# Fitting a nanobody to a bacterial endoribonuclease L-PSP

How does a binder grip a surface with few large side chains to hold? This site on bacterial endoribonuclease L-PSP combines an alanine-rich helix end, exposed loop backbone and a hydrophobic patch, with charged residues around the rim. A binder must cover the nonpolar parts without stranding polar groups away from water.

Target sequence: MSIIKQVEGLKPNGHYALAVVDGGRIYVSGQFSVSLENGEKVFGTVEDEAKRVLSNIDKILKAAGSSAAKILKSTVYVDDLKNWDKINDIYSSFFKDHIHARTIICVKELHYGFKLEMDVIAGF

Starting nanobody (VHH): QVQLQESGGGLVQAGGSLRLSCAASGNNVSVFAMGWYRQAPGKEREFVAGIRDSRTNYADSVKGRFTISRDNAKNTVYLQMNSLKPEDTAVYYCAALITTTGLYYWGQGTQVTVSS

Backbone model:
């Protein structure tokens, strides 16, 4: 088991890893819309936040020798299910022909007031 | 401390080849994954190629022209760049994820200029 603590400005704010690599899989902790450069929060529309979160996840995966094209499972946490169609459009645009297992679930609230959080499990 | 040292950049004619090298050094360096990124003037830094064990990744723009490889004994990664085009002109950065620290490190970059 290998621990990934930080990739550029992306790091955990607590007692957990940014990502864990074990058994040929990468487990990426929940990501929010933060700046890759400095980790500062970047609030926006659900589309803006989703695009930034997906881009950040892809950067973490590439740093580990993988990529978003290797995602096997993603979980999307949203503060409002009215955003489902918008998230689905962002997925289609970002992943194109890459299909993977997905859960979208509405939660009461997300940390810091973000509209979206996402975690993933990827291969190599 | 962990340091990444690129070499092999330079000026080359379109259609030519260059081979970049990047060595990771420092106390207790164990490399998990290494890769190459590039940044052209006025553009964001973009992924070029990555390697972990025997597995490789390439950006679509370089597939079939660039080959990433490594020498684990030397903690060194190579980028063989063939059929170079003027649009490949950029500063090329080495990056590595180090197992022992869990951190991602960058080199200082090496200039590649492809003249038409």
């Amino acid at each position: 088991m290998s621990i990934i603590k930080q990739v550029e400005g992306l790091k955990p704010n607590g007692h957990y890893a940014l990502a864990v690599v074990d058994g040929g899989r990468i487990y990426v902790s929940g990501q929010f819309s933060v700046s890759l450069e400095n980790g500062e929060k970047v609030f926006g529309t659900v589309e803006d936040e989703a695009k930034r979160v997906l881009s950040n996840i892809d950067k973490i995966l590439k740093a580990a020798g993988s990529s978003a094209a290797k995602i096997l499972k993603s979980t999307v946490y949203v503060d409002d299910l009215k955003n489902w169609d918008k998230i689905n459009d962002i997925y289609s645009s970002f992943f194109k022909d890459h299909i993977h297992a997905r859960t979208i679930i509405c939660v009461k609230e997300l940390h810091y007031g973000f509209k979206l959080e996402m975690d993933v499990i990827a291969g190599f | 401390q962990v340091q990444l040292q690129e070499s092999g950049g330079g000026l080359v004619q379109a259609g030519g080849s260059l081979r970049l090298s990047c060595a990771a050094s420092g106390n207790n360096v164990s490399v998990f994954a290494m890769g190459w990124y590039r940044q052209a003037p006025g553009k964001e830094r973009e992924f070029v190629a990555g390697i972990r064990d025997s597995r490789t990744n390439y950006a679509d723009s370089v597939k079939g022209r660039f080959t990433i490889s490594r020498d684990n004994a030397k903690n060194t990664v190579y980028l063989q760049m063939n059929s170079l085009k003027p649009e490949d002109t950029a500063v090329y950065y080495c990056a590595a994820l180090i197992t022992t620290t869990g951190l991602y490190y960058w080199g200082q970059g090496t200039q590649v200029t492809v003249s038409s």

All structures and binding effects here are inferred by computation, not observed. Residues are numbered sequentially along each chain, without an antibody numbering scheme. Every replacement is in the nanobody, and each mutant is compared with the parent sequence, meaning the best design so far.

## The helix end and the neighboring backbone

What happens with A33L, where a CDR1 alanine rests against target A64?

Prediction: The mutant scores far below the parent sequence. The model finds no reliable way to dock it. A methyl group lets the chains approach closely, and leucine probably needs more room than the helix allows.

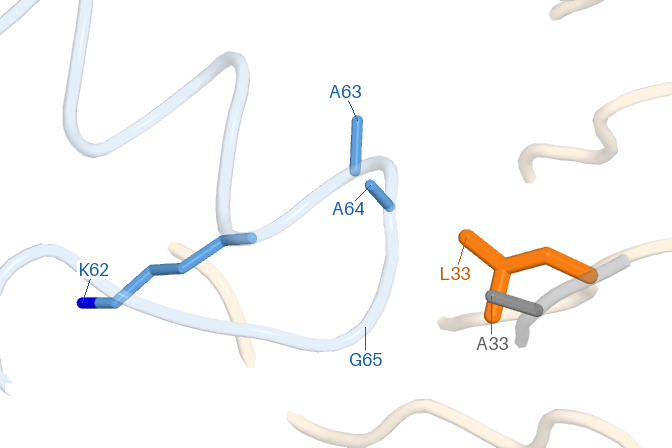
A33L beside target K62, A63, A64 and G65, with the old side chain gray, the new one orange and target residues blue. Here and below, any dashes link polar atoms that lie close in one sampled model; the text counts only contacts that most of the models share.

How does A33G fare together with Y104R, which replaces a CDR3 tyrosine lying on target V7 and A63?

Prediction: The pair is far less likely to bind, by the model, and its placement is uncertain. Glycine removes the methyl that meets target A64, while arginine brings charge to a nonpolar contact. Either could be responsible.

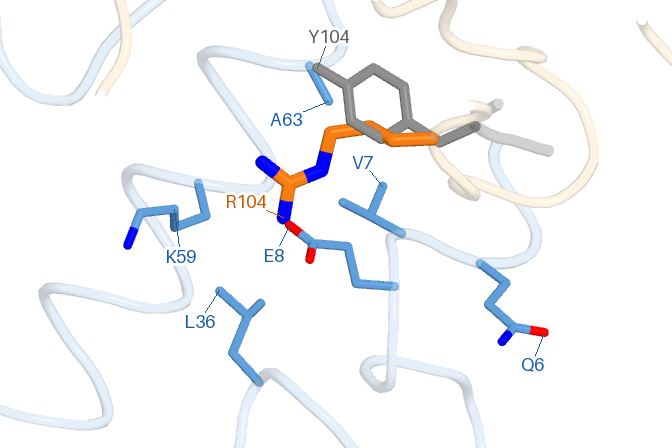
Y104R, overlaid on the parent's pose, near target V7, E8 and A63.

Does S30R matter, at a CDR1 serine with no consistent target contact?

Prediction: The score is about level, and the parent sequence stays. Arginine finds no lasting partner either, so this side chain probably faces solvent.

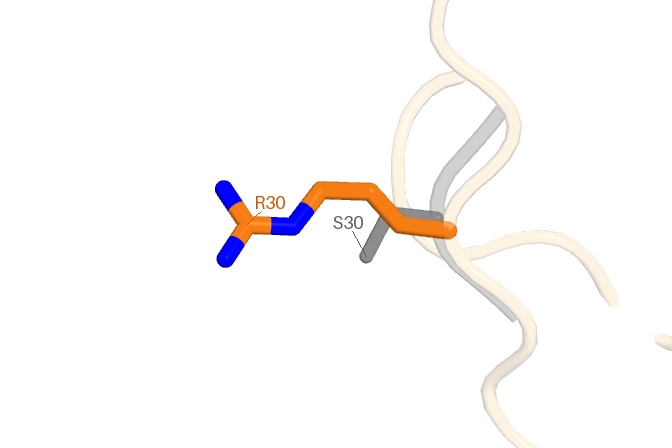
S30R, with no target residue close enough to draw.

What does G102V do to the CDR3 glycine whose backbone hydrogen-bonds to the backbone of target K5 and Q6?

Prediction: This mutant is far inferior by the score, with no dependable docked structure. Glycine can adopt backbone angles that a branched residue resists, and the pairing may need that freedom or simply the space.

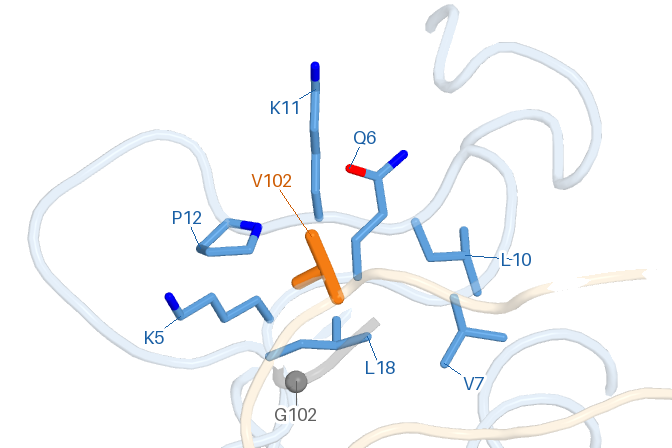
G102V, overlaid on the parent's pose, near target K5, Q6 and V7.

## The target's terminal phenylalanine and the rim

In CDR2, R52 lies against target F124. What follows from R52H?

Prediction: The mutant scores above the parent sequence, and H52 is carried forward. Histidine keeps the contact with target F124 and also meets target G65. A compact, flat ring may fit between them better than a long, flexible arginine.

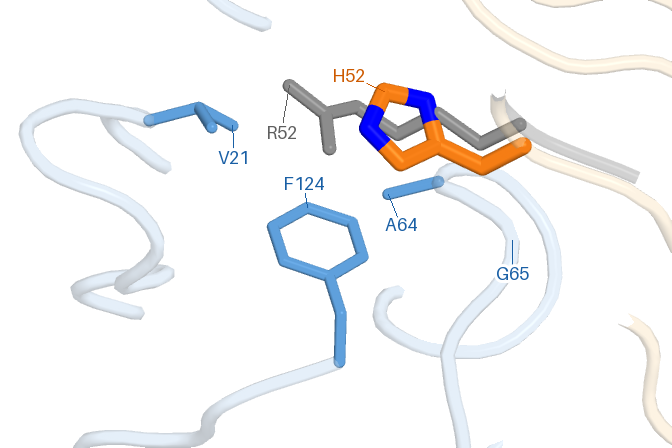
R52H among target V21, A64, G65 and F124.

CDR3 residue L103 only grazes target K5 and Q6. What is the effect of L103E?

Prediction: By the model, binding becomes less likely. Glutamate still just brushes those residues and forms no salt bridge with the lysine, although binder Y104 gains a backbone hydrogen bond to target Q6. The contacts do not explain the decline.

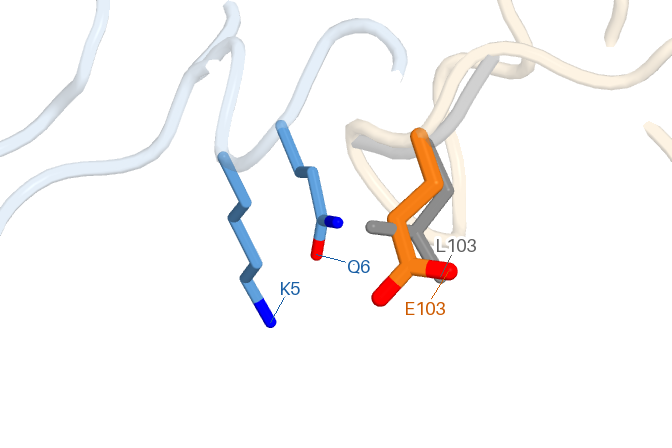
L103E beside target K5 and Q6.

What about H52T, which puts threonine where the ring touches target G65 and F124?

Prediction: Threonine is inferior by the score. It reaches target G65 but not F124, and binder L97 loses touch with target A63. Arginine and histidine both reach the phenylalanine, so threonine is probably too short.

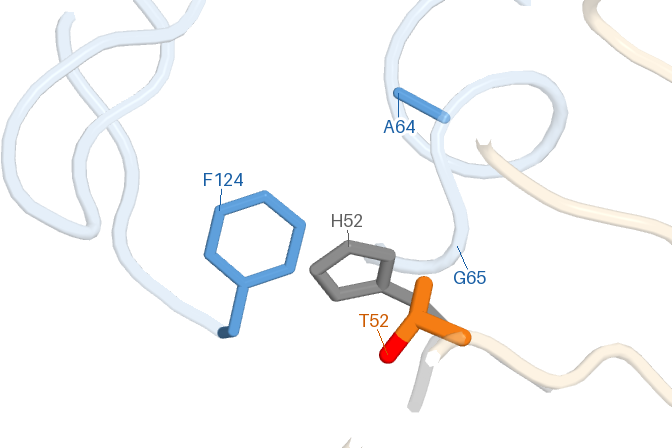
H52T near target A64, G65 and F124.

Binder F32 in CDR1 covers target V21, A64 and F124, while R55 in CDR2 leans on target F124 and hydrogen-bonds to its backbone. How do F32P and R55S fare together?

Prediction: The double mutant falls far below the parent sequence in score. S55 still touches target F124 and bonds to target K70, and binder N57 bonds to target S67. However, P32 makes no stable contact, binder L97 leaves target A63 and A64, and binder Y104 leaves target V7. The new polar contacts seem a poor trade for the hydrophobic ones, though this mutant alone cannot separate the replacements.

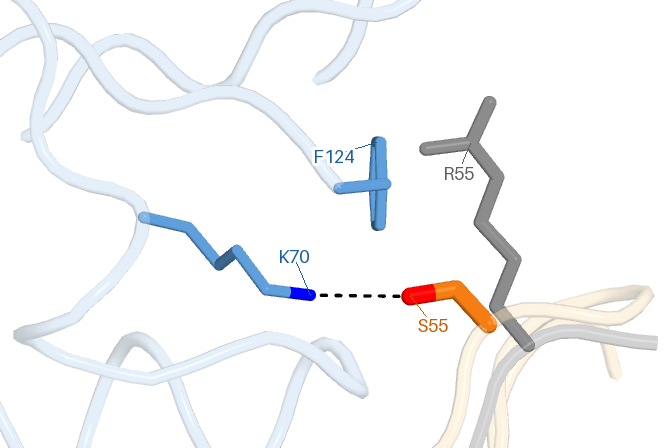
R55S beside target K70 and F124.

## The hydrophobic center and its flanks

F32Y adds a hydroxyl to the ring that covers target V21, A64 and F124. What does the model make of it?

Prediction: It rates the mutant far less likely to bind. Tyrosine retains target V21 and A64 but loses F124. The hydroxyl may be crowded, or costly to remove from water, in this nonpolar patch.

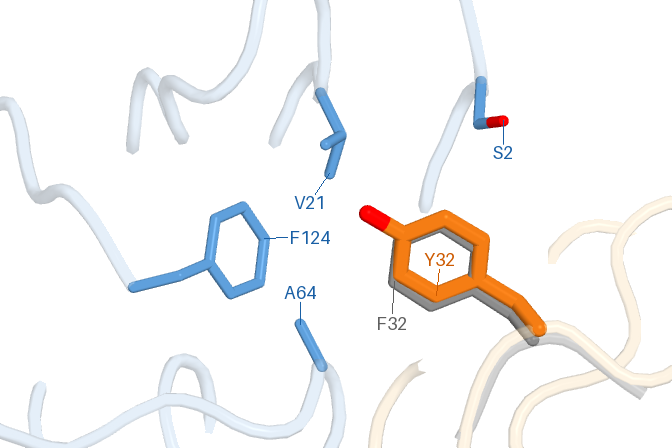
F32Y among target S2, V21, A64 and F124.

How does A33V change the methyl contact with target A64?

Prediction: Valine scores far below alanine. It touches target A64 and G65, but binder F32 loses target A64 and F124, and binder H52 loses target G65. The extra bulk appears to wedge its neighbors off the surface, which also fits the leucine result.

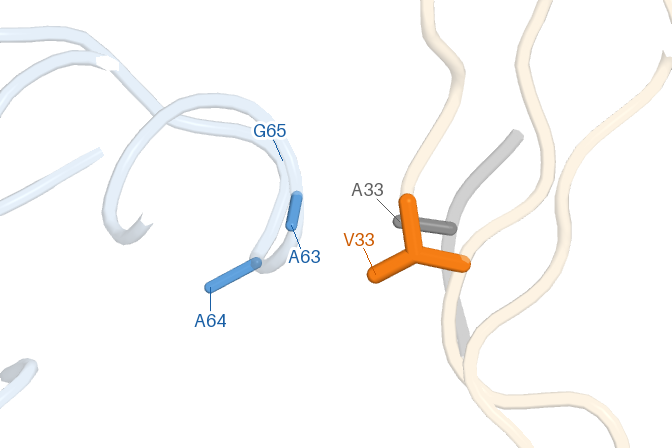
A33V against target A63, A64 and G65.

What does G102V do in the parent sequence carrying H52, where the glycine pairs with the backbone of target K5?

Prediction: The mutant is again far inferior by the score and cannot be placed with confidence. The same result in both backgrounds suggests a local conflict between valine and the backbone pairing.

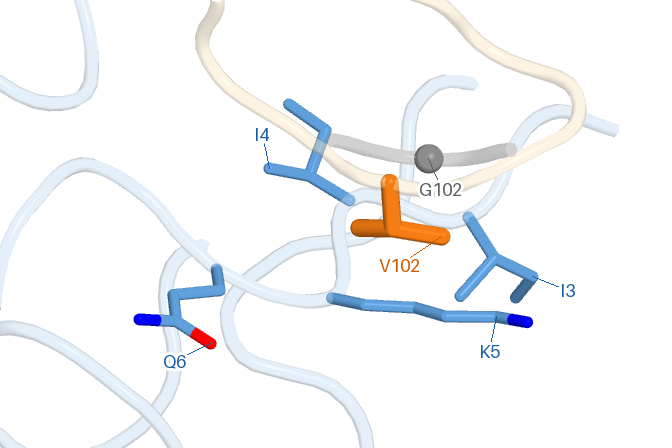
G102V, overlaid on the parent's pose, near target I3, I4, K5 and Q6.

What comes of Y104D, exchanging the ring on target V7 and A63 for a short acid?

Prediction: Binding is far less likely, by the model. Aspartate holds no persistent target contact, and binder L97 loses target A63. A carboxylate probably prefers water to this nonpolar surface.

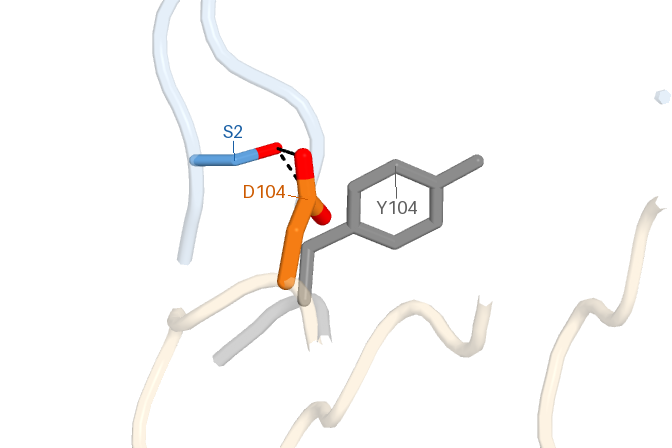
Y104D near target S2, with the old binder overlaid on the new pose.

Binder A33 touches target A64, and L97 in CDR3 spans target I4, A63 and A64. How does A33K with L97F perform?

Prediction: The combination scores far below the parent sequence, and no convincing complex emerges. Both replacements add bulk against the same helix end, and lysine adds charge. Crowding is plausible, but their shares are unknown.

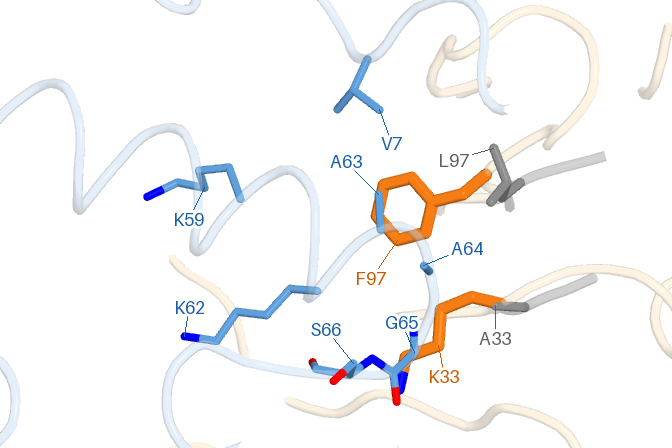
L97F and A33K, overlaid on the parent's pose, near target K62, A63, A64 and G65.

## The rim and the CDR3 contacts

What does R55S do alone, replacing the arginine that touches target F124 and hydrogen-bonds to its backbone?

Prediction: This mutant is superior by the score and becomes the parent sequence. Serine keeps the contact with target F124 without the hydrogen bond, so the contacts offer no clear reason. Removing a flexible positive side chain near target K70 may help. The result points to proline as the problem in the earlier F32P and R55S pair.

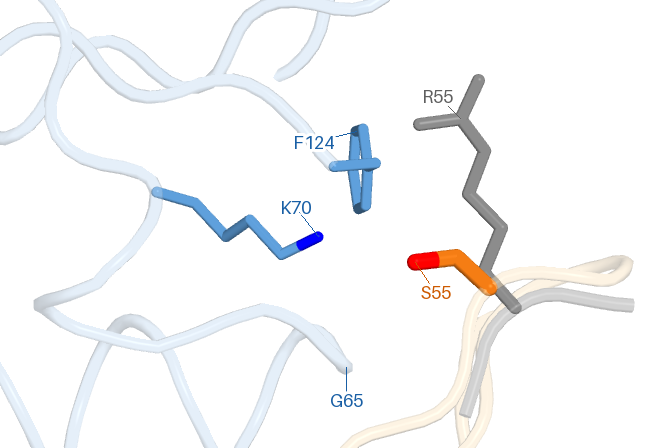
R55S near target G65, K70 and F124.

In CDR3, T99 skims target S2. Does T99I make a difference?

Prediction: The two score about the same, so T99 stays. Isoleucine sits more fully against target S2, but covering a small polar residue at the edge apparently adds little.

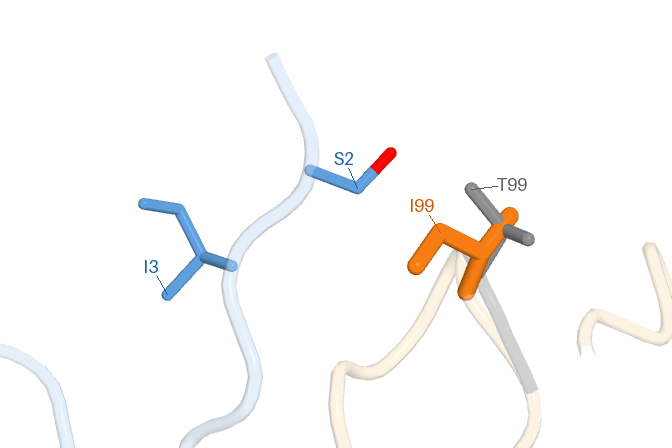
T99I beside target S2 and I3.

What is the effect of L103V on the glancing contact with target K5 and Q6?

Prediction: The mutant is about as likely to bind, by the model, and is not kept. Valine brushes only target Q6, and binder Y104 gains a backbone hydrogen bond to that residue. This bond also appears with L103E, so it does not by itself ensure a gain.

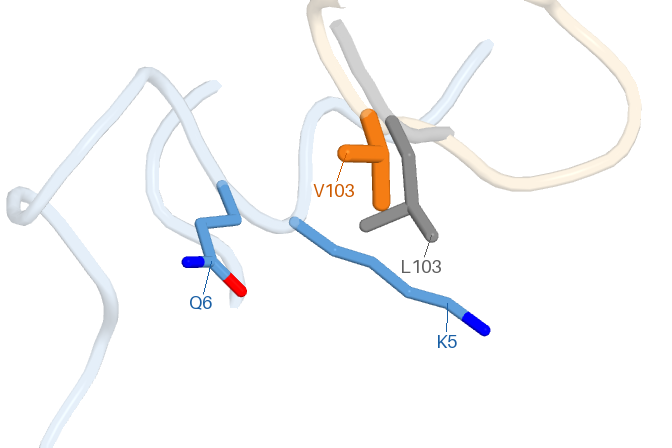
L103V beside target K5 and Q6.

How does L97F fare alone, at the leucine bridging target I4, A63 and A64?

Prediction: Phenylalanine is inferior by the score. It retains only target I4, while binder F32, Y104 and W106 lose target A64, V7 and E8, respectively. Binder S55 and N57 gain hydrogen bonds to target K70, and N57 also bonds to target S67. The larger ring may tilt the nanobody toward its CDR2 side.

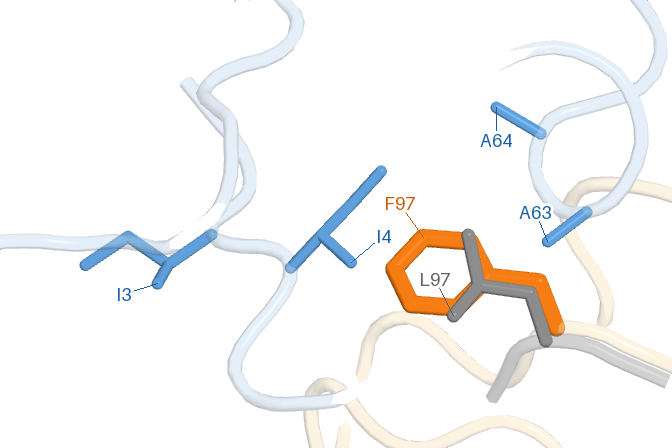
L97F near target I3, I4, A63 and A64.

## Across the CDR loops

In CDR2, N57 hydrogen-bonds to the backbone of target G65 and S66, while binder L97 covers target I4, A63 and A64. What follows from N57M with L97D?

Prediction: The model finds this mutant far less likely to bind and settles on no trustworthy orientation. Methionine cannot reproduce the amide's hydrogen bonds, and aspartate puts charge on a hydrophobic patch. Either or both could account for the drop.

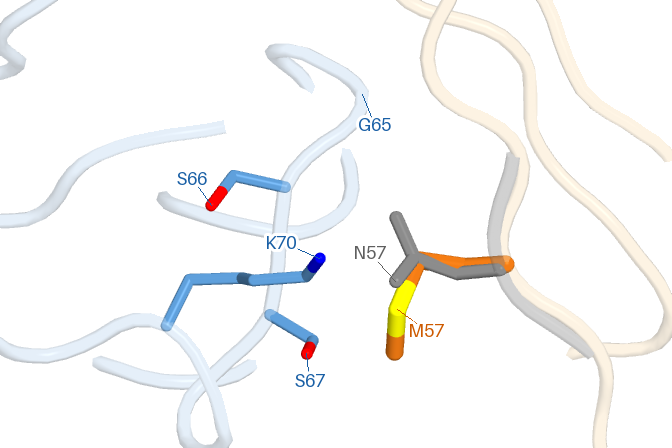
N57M, overlaid on the parent's pose, near target G65, S66, S67 and K70.

Binder F32 covers target V21, A64 and F124, and binder Y104 covers target V7 and A63. What happens with F32L and Y104L together?

Prediction: The mutant scores above the parent sequence, and both replacements are kept. L32 sits on target I4 and V21, L104 sits on target A63, and binder framework residue R45 gains a salt bridge with target E8. Smaller side chains that remain hydrophobic may let the nanobody settle differently, but neither replacement can be credited alone.

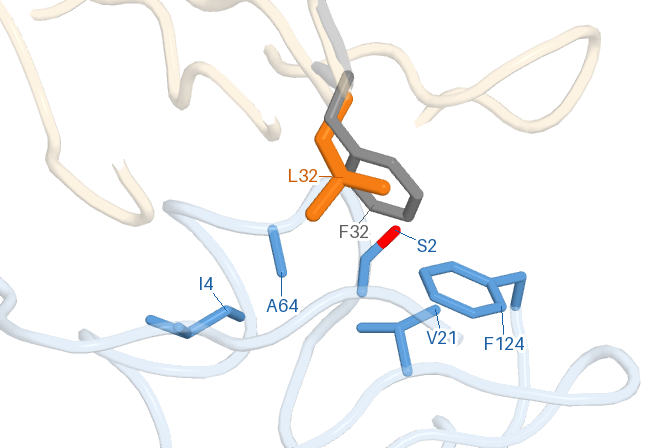
F32L among target S2, I4, V21, A64 and F124.

## What the target asks of a binder

The best design carries F32L, R52H, R55S and Y104L. It scores far above the starting nanobody, and its interface is predicted with confidence.

Final sequence: QVQLQESGGGLVQAGGSLRLSCAASGNNVSVLAMGWYRQAPGKEREFVAGIHDSSTNYADSVKGRFTISRDNAKNTVYLQMNSLKPEDTAVYYCAALITTTGLLYWGQGTQVTVSS

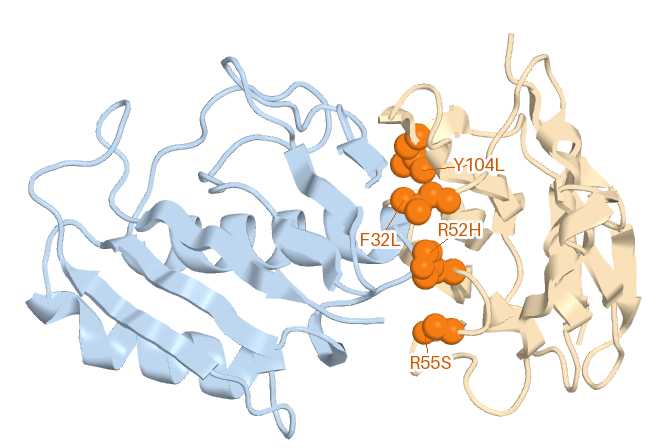
The whole final complex, with the target pale blue, the binder pale orange and side chains that differ from the start as orange spheres.

The predictions favor moderately sized hydrophobic side chains over target I4, V21, A63 and A64, supplied by binder L32, L97 and L104. Where the chains come close, they favor small residues: binder A33 against target A64, and binder G102 pairing with the backbone of target K5 and Q6.

Around target F124, they favor histidine at binder position 52 and serine at 55. The modelled interface also includes binder N57 bonding to the backbone of target G65 and S66, binder F47 on target K62, and binder R45 and W106 at target E8, though none of these is tested alone.

The predictions argue against enlarging binder position 33, and against valine at 102, tyrosine or proline at 32, threonine at 52, phenylalanine at 97, and acids at 103 or 104. The replacements tried at 30 and 99 change little. Overall, the model favors a close fit over the nonpolar center above extra hydrogen bonds at the rim.